The target is the type IV secretion protein Rhs from Enterobacterales, possibly a single domain of it. Its binding site consists mostly of loops, bordered by strands and a helical patch.

Target sequence: MQEGTLRLLTSGELRLARELFHDAINYAKVWIHCDSYLPFGLQQPQRVMAPNGEIYFRSYNYCADFSLADIVRQHLFMHEMTHVWQFQKSYNVRLHGLFFL

Starting nanobody (VHH) sequence: QVQLVESGGGMVQPGGSLRLSCAASGFTISDHDMSWVRRAPGKGPEWVSTINSGGSYTSYADSVKGRFTISRDNAKNTLYLQMNSLKPEDTALYYCATTGSRRGTKDHHWGQGTQVTVSS

Predicted complex (target, then binder):
């Protein structure tokens, strides 16, 4: 497995995320990285970060399709999608002056 | 050309405070997420804190949560780290660095570091 990979959500991942978030997330803006977000590779292998509405996994936790993974990895994926949702909600508030929640 | 210069380090007693600054030149930090990283004597680098380009996301290592505050002033092209309740284990050389960018840009910049020494 090779770090440096960048992709959009799979169709299965979209189905999982839509179960909770429906259309509250702009899914076309959600990129999945297999790479360190932090400089010098300092993102610890088990740490996942989602600082700008994109999700950075290290190879330890990365799956090519989280919808086909076990429940623990699916939960991890959905947890990170919550951060994506929070980012997009925050951006929309700044841009349009609206609250969402 | 591209440069990050850290300042504000020094010697302080346990429980004290310091404010680190990181001034950027040759590029605009408003386009970048920024991090503080530290290196203690005889140890490898340790991530301390990150702030995204817009300032809406901050994250901290567990060892500094509640004591350190990262901030940025994009108009001054400067990153800050407010360090309160300092402990001897915070002794390290502190660097600022650009952090990942969207679509996997590989333009990483980092400074020379500023020394923080916490000792009674």
């Amino acid at each position: 497995m090779q770090e440096g990979t960048l992709r959009l959500l799979t169709s299965g991942e979209l189905r999982l995320a839509r179960e909770l978030f429906h259309d509250a997330i702009n899914y076309a803006k959600v990129w999945i990285h297999c790479d360190s977000y932090l400089p010098f590779g300092l993102q610890q292998p088990q740490r996942v970060m989602a600082p700008n509405g994109e999700i950075y996994f290290r190879s330890y936790n990365y799956c090519a399709d989280f919808s086909l993974a076990d429940i623990v990895r699916q939960h991890l994926f959905m947890h990170e999608m919550t951060h994506v949702w929070q980012f997009q909600k925050s951006y929309n508030v700044r841009l349009h002056g609206l609250f969402f929640l | 050309q591209v440069q990050l210069v850290e300042s504000g380090g020094g010697m302080v007693q346990p429980g004290g405070s310091l404010r680190l600054s990181c001034a950027a030149s040759g590029f605009t930090i408003s386009d970048h997420d920024m991090s503080w990283v530290r290196r203690a004597p005889g140890k490898g680098p340790e991530w301390v804190s990150t702030i995204n380009s817009g300032g809406s996301y901050t994250s901290y290592a567990d060892s500094v949560k509640g004591r350190f505050t990262i901030s940025r002033d994009n108009a001054k092209n400067t990153l800050y780290l407010q360090m309160n309740s300092l402990k001897p284990e915070d002794t390290a050389l502190y660097y600022c660095a650009t952090t990942g960018s969207r679509r996997g840009t590989k333009d990483h910049h980092w400074g020379q570091g500023t020394q923080v020494t916490v000792s009674s």

All structures and changes in binding described here are computed, not measured. Numbering is sequential along each chain and follows no antibody scheme. Every substitution is in the binder, and each trial is compared with the reference, the best design so far.

Initially, the binder's three CDR loops and framework surround two target loop segments, Tyr37 to Leu42 and Arg47 to Glu54.

## Trial 1

Problem: In CDR3, Thr99 rests against target Tyr37, Leu38 and Pro39, while Arg103 has no lasting contact. What does p.Thr99Val + p.Arg103Val do?

Solution: Predicted binding is essentially unchanged. Val99 keeps target Tyr37 and Leu38, and Val103 stays free. CDR3 loses a backbone hydrogen bond and a salt bridge, perhaps offset by new CDR2 contacts.

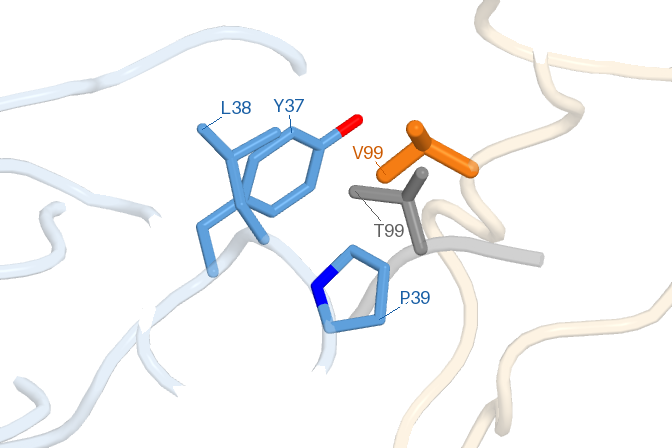
p.Thr99Val beside target Tyr37, Leu38 and Pro39, with the old side chain gray, the new one orange and target residues blue. Here and below, any dashes link polar atoms that lie close in one sampled model; a bond that most other predictions lack is treated as absent in the text.

## Trial 2

Problem: Asp33 in CDR1 hydrogen-bonds to target Tyr37 and Asn52, and Arg102 in CDR3 forms a salt bridge with target Glu54. How does p.Asp33Phe + p.Arg102Tyr fare?

Solution: Predicted binding is weaker, and the binder cannot be placed reliably. The aromatic rings probably fail to replace the charged groups' interactions, though neither substitution is tested alone.

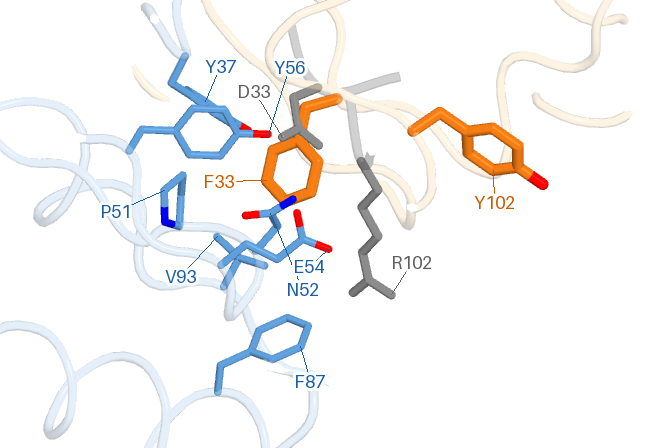
p.Asp33Phe + p.Arg102Tyr near target Tyr37, Asn52 and Glu54.

## Trial 3

Problem: Thr99 lies against target Tyr37, Leu38 and Pro39. What follows from p.Thr99Leu?

Solution: Predicted binding is reduced, with no dependable pose. Leucine reaches farther than threonine and may crowd this target loop.

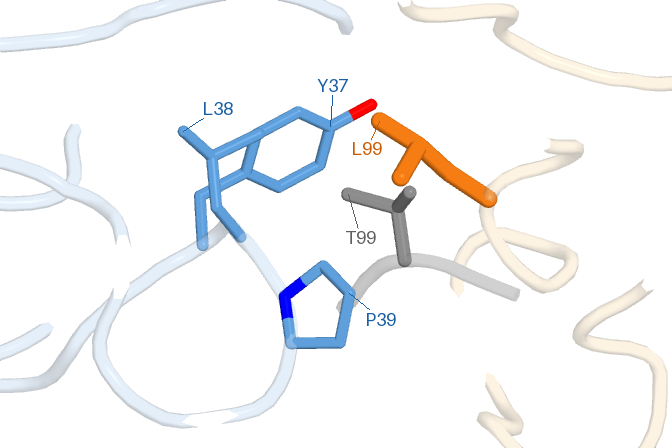
p.Thr99Leu beside target Tyr37, Leu38 and Pro39.

## Trial 4

Problem: His32 in CDR1 makes no persistent target contact. Does p.His32Tyr matter?

Solution: Predicted binding stays about the same. Tyr32 also finds no partner, which probably explains the indifference, although binder Gly100 loses its backbone hydrogen bond to target Tyr37.

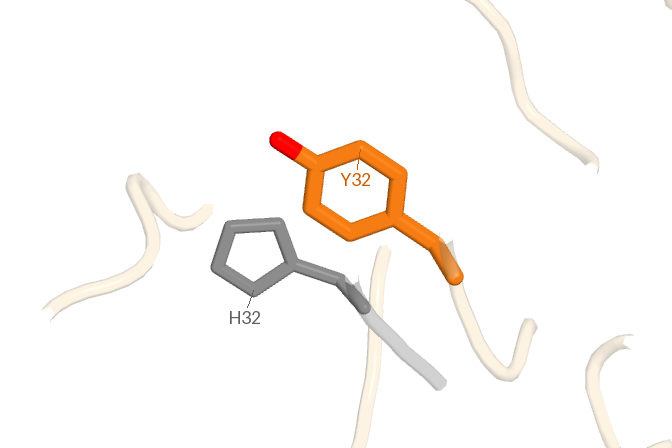
p.His32Tyr, with no target residue close enough to draw.

## Trial 5

Problem: p.Thr99Gly removes the side chain that meets target Tyr37, Leu38 and Pro39. What happens?

Solution: Predicted binding is roughly unchanged. Gly99 only grazes target Tyr37, suggesting that threonine's contacts bring little net benefit in this design.

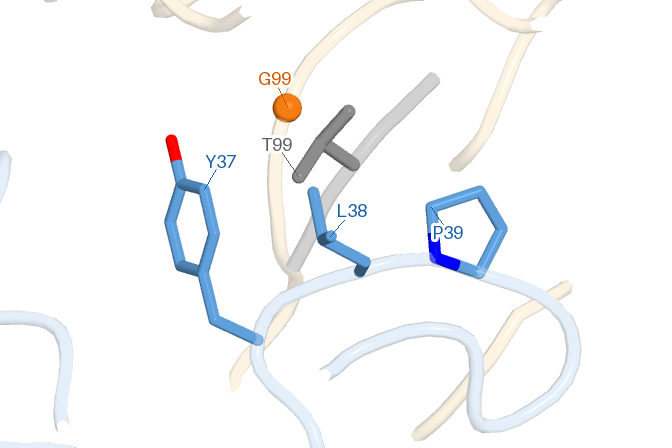
p.Thr99Gly beside target Tyr37, Leu38 and Pro39.

## Trial 6

Problem: Ser56 in CDR2 brushes target Phe87 and Arg94, and Gly100 in CDR3 bonds backbone to backbone with target Tyr37. What does p.Ser56Asn + p.Gly100Pro do?

Solution: Predicted binding holds about level. Asn56 hydrogen-bonds to target Ser90. Pro100 meets target Leu38 and Pro39, but proline has no amide hydrogen to donate, and the backbone bond disappears. Gains and losses may cancel.

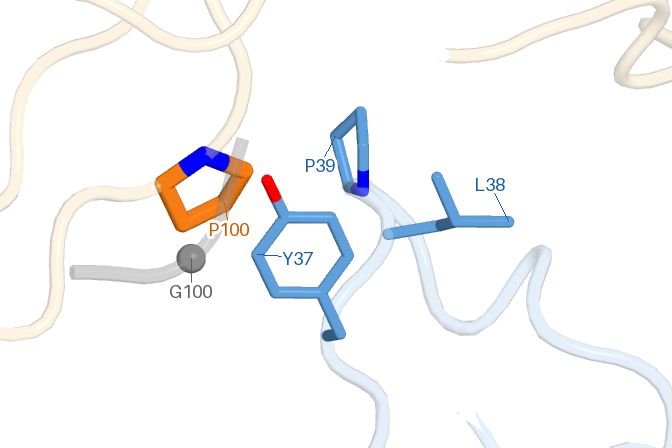
p.Gly100Pro beside target Tyr37, Leu38 and Pro39.

## Trial 7

Problem: Asp33 hydrogen-bonds to target Tyr37 and Asn52. The binder's own Asn52, in CDR2, bonds to target Asn52 and the backbone of target Pro51. How does p.Asp33Asn + p.Asn52Phe compare?

Solution: Predicted binding is far weaker, and no trustworthy pose emerges. Removing a charge while adding a nonpolar ring probably disrupts this polar network, but the two effects cannot be separated.

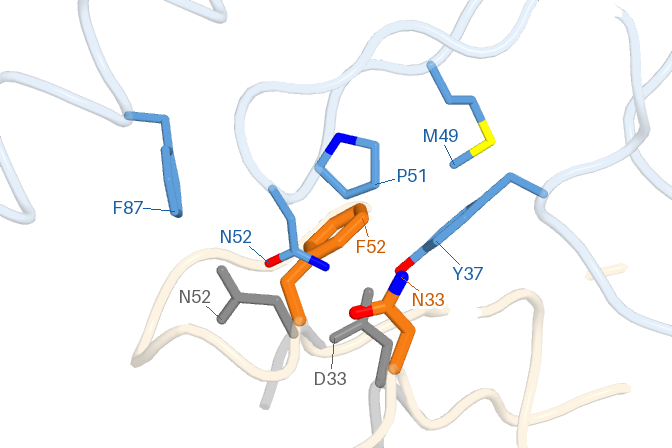
p.Asp33Asn + p.Asn52Phe, overlaid on the earlier pose, near target Tyr37, Pro51 and Asn52.

## Trial 8

Problem: Thr105 in CDR3 has no stable partner on the target. What is the effect of p.Thr105Arg?

Solution: Predicted binding is improved, and this variant becomes the reference. Arg105 has no stable partner either. Binder Arg103 now touches target Leu6, while a hydrogen bond to target Asn52 and the salt bridge to target Glu54 vanish. These contacts do not explain the gain.

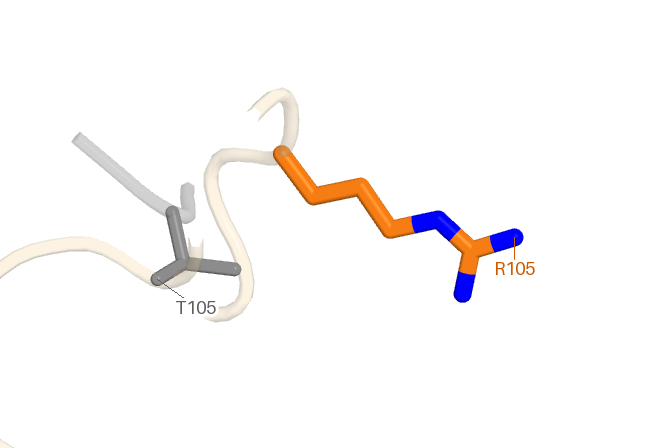
p.Thr105Arg, with the old binder overlaid on the new pose and no target residue within drawing range.

## Trial 9

Problem: Asp33 bonds to target Tyr37 and Asn52, and Thr99 contacts target Tyr37 through Pro39. What comes of p.Asp33Tyr + p.Thr99Phe?

Solution: Predicted binding is greatly reduced, leaving the binder's placement uncertain. Lost hydrogen bonds, crowding around target Tyr37, or both could be responsible.

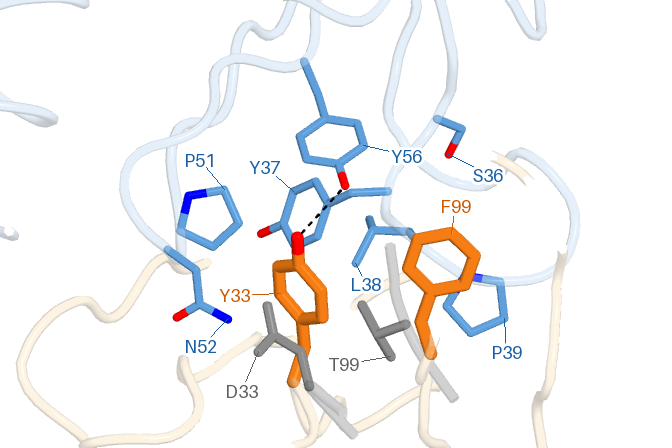
p.Asp33Tyr + p.Thr99Phe near target Tyr37, Leu38, Pro39 and Asn52.

## Trial 10

Problem: Gly54 in CDR2 just reaches target Arg94. How does p.Gly54Ile fare?

Solution: Predicted binding is stronger, so Ile54 joins the reference. It nestles against target Phe87, Ser90, Tyr91 and Arg94, and its backbone hydrogen-bonds to that arginine. The branched hydrocarbon probably helps by burying nonpolar surface on this helical patch.

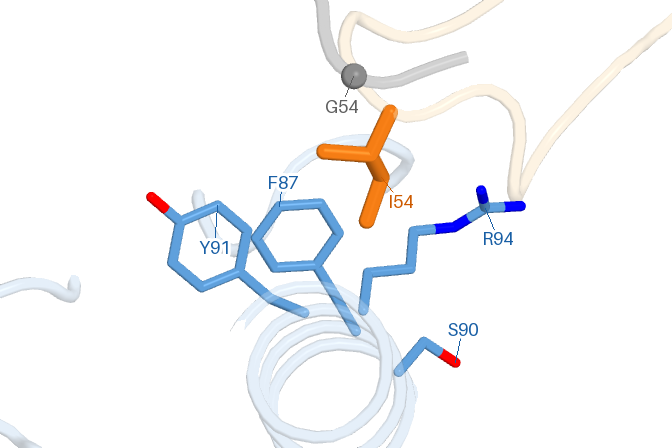
p.Gly54Ile beside target Phe87, Ser90, Tyr91 and Arg94.

## Trial 11

Problem: Ile54 covers the helical patch, and Thr99 touches target Tyr37 through Pro39. What does p.Ile54Tyr + p.Thr99Phe do?

Solution: Predicted binding is much weaker. Tyr54 keeps target Phe87 and Arg94 but loses Ser90, Tyr91 and the hydrogen bond. Phe99 retains threonine's partners while framework contacts rearrange. Either ring may fit poorly.

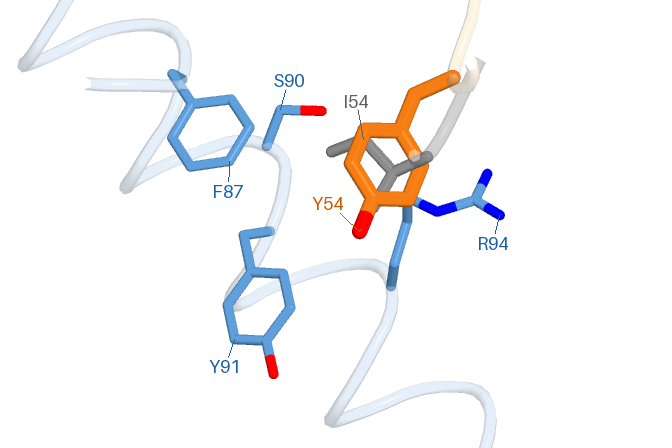
p.Ile54Tyr beside target Phe87, Ser90, Tyr91 and Arg94.

## Trial 12

Problem: Ala97, at the base of CDR3, sits against target Pro39. What follows from p.Ala97Met?

Solution: Predicted binding is reduced. Met97 still touches target Pro39, but the binder shifts and its Asp33 loses the bond to target Asn52. The longer side chain probably lacks room.

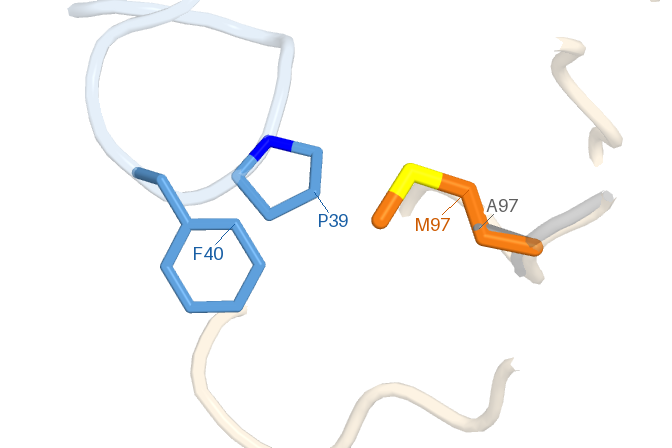
p.Ala97Met near target Pro39 and Phe40, with the old binder overlaid on the new pose.

## Trial 13

Problem: Ser35 in CDR1 also contacts target Pro39. How does p.Ser35Tyr compare?

Solution: The variant has far weaker predicted binding. Tyr35 meets target Tyr37 and Leu38 instead, the pose moves, and binder Val37, Ala97 and Thr99 each lose packing. The ring may wedge the surfaces apart.

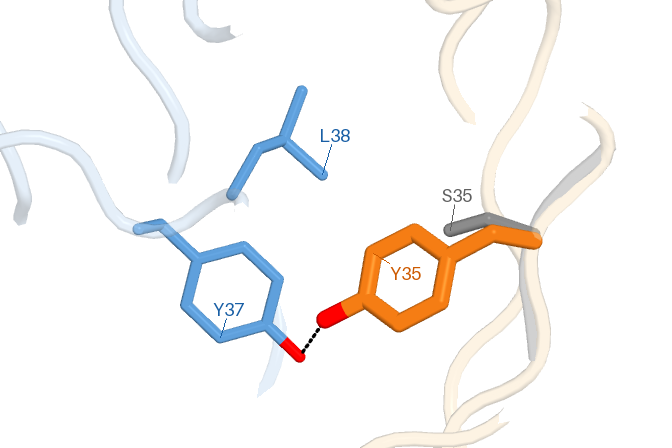
p.Ser35Tyr near target Tyr37 and Leu38, with the old binder overlaid on the new pose.

## Trial 14

Problem: Thr99 touches target Tyr37 through Pro39, and nearby Ser101 hydrogen-bonds to target Asp35. What happens with p.Thr99Ala + p.Ser101Gly?

Solution: Predicted binding is improved, and both substitutions enter the reference. Ala99 contacts only target Tyr37, while the Gly101 backbone bonds to target Tyr56. Smaller residues may let CDR3 settle more comfortably, though neither can be credited alone.

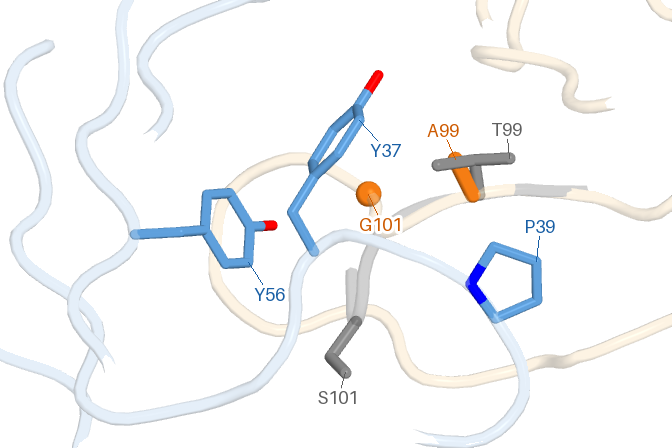
p.Thr99Ala + p.Ser101Gly near target Tyr37, Pro39 and Tyr56, with the old binder overlaid on the new pose.

## Trial 15

Problem: His108 in CDR3 skims target Pro39. What does p.His108Phe do?

Solution: Predicted binding is weaker. Phe108 presses against target Leu38 and Pro39, but binder Ser35 loses its contact with that proline. The new packing may come at the expense of a better arrangement.

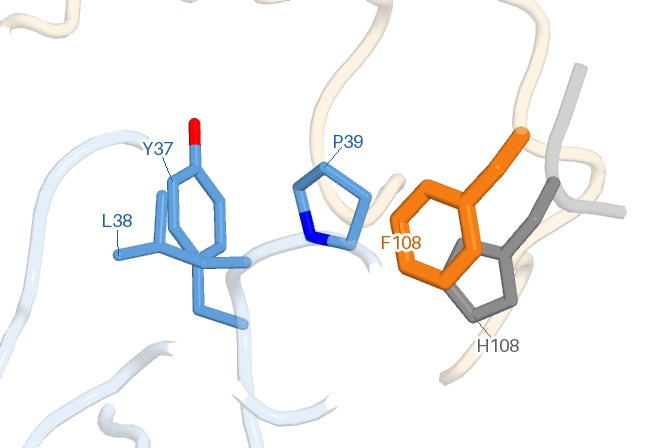
p.His108Phe beside target Tyr37, Leu38 and Pro39.

## Trial 16

Problem: Binder Asn52 hydrogen-bonds to the backbone of target Pro51. What is the effect of p.Asn52Asp?

Solution: Predicted binding is sharply reduced. Asp52 holds no lasting contact, and binder Ile54 loses target Phe87. The proline's carbonyl needs a hydrogen-bond donor, so replacing the amide with a carboxylate probably removes an anchor.

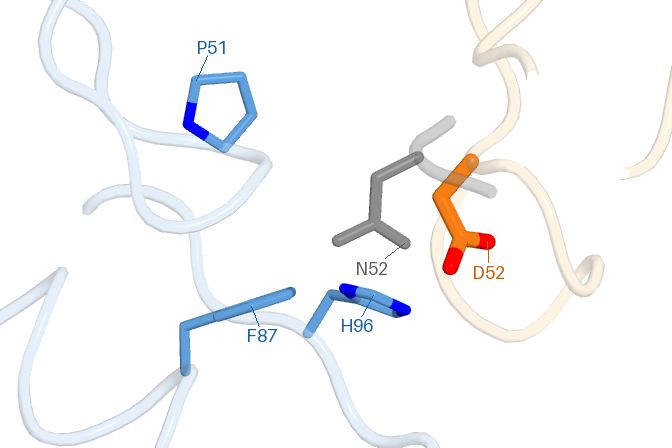
p.Asn52Asp near target Pro51, Phe87 and His96.

## Trial 17

Problem: Ala99 rests on target Tyr37. How does p.Ala99Gly fare?

Solution: Predicted binding is far weaker. Gly99 scarcely reaches target Tyr37, and binder Asp33, Ser35 and Val37 each lose a contact. Glycine is tolerated here in trial 5, so context seems to matter: with Gly100 and now Gly101 alongside, it may make CDR3 too flexible.

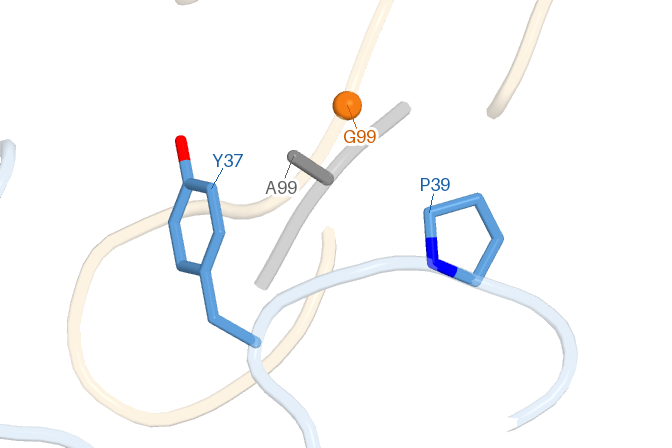
p.Ala99Gly beside target Tyr37 and Pro39.

## Trial 18

Problem: His32 still lacks a steady partner. What does p.His32Tyr do in the current reference?

Solution: Predicted binding is again about unchanged. Tyr32 does not engage the target, consistent with a position outside the interface.

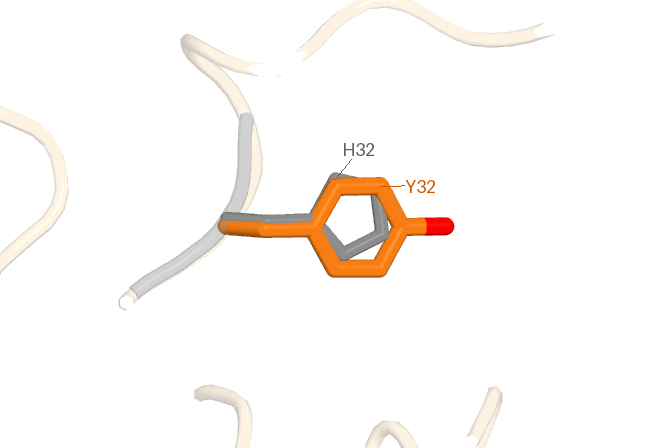
p.His32Tyr, with no target residue near enough to show.

## The overall picture

The best design comes from trial 14 and carries p.Gly54Ile + p.Thr99Ala + p.Ser101Gly + p.Thr105Arg. Its predicted binding is far stronger than the starting design's, and its interface is modelled with moderate confidence.

Final sequence: QVQLVESGGGMVQPGGSLRLSCAASGFTISDHDMSWVRRAPGKGPEWVSTINSIGSYTSYADSVKGRFTISRDNAKNTLYLQMNSLKPEDTALYYCATAGGRRGRKDHHWGQGTQVTVSS

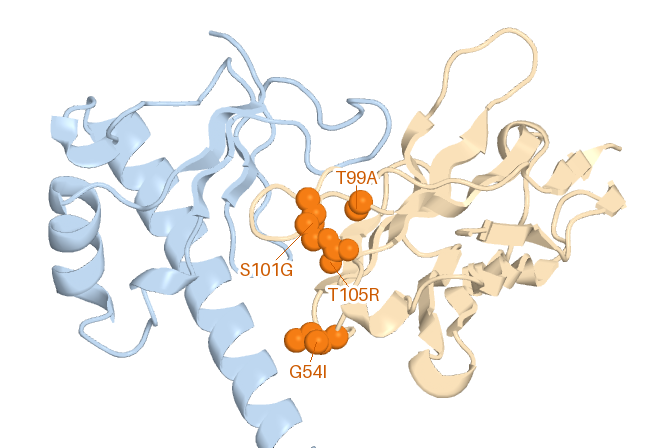
The final complex, with the target pale blue, the binder pale orange and side chains that differ from the start as orange spheres.

The predictions favor small binder residues, Ser35, Ala97 and Ala99, against target Tyr37 and Pro39, with nonpolar framework residues Val37, Pro45, Trp47 and Trp110 covering target Leu38, Phe40 and Leu42. They also favor precise polar partners: binder Asp33 for target Tyr37 and Asn52, and the donor amide of binder Asn52 for the target Pro51 backbone. The helical patch suits a branched aliphatic residue, Ile54.

In CDR3, the backbones of Gly100, Gly101 and Arg103 bond to target Tyr37, Tyr56 and Glu54, respectively, and Lys106 pairs with target Asp35. Binder Arg105 is favored for reasons the contacts leave open.

The predictions argue against bulk at binder positions 35, 97 and 99, phenylalanine at 108, aspartate at 52, and consecutive glycines from 99 to 101. Aromatic residues at 33, 52 and 54 also look unfavorable, although they appear only alongside other substitutions.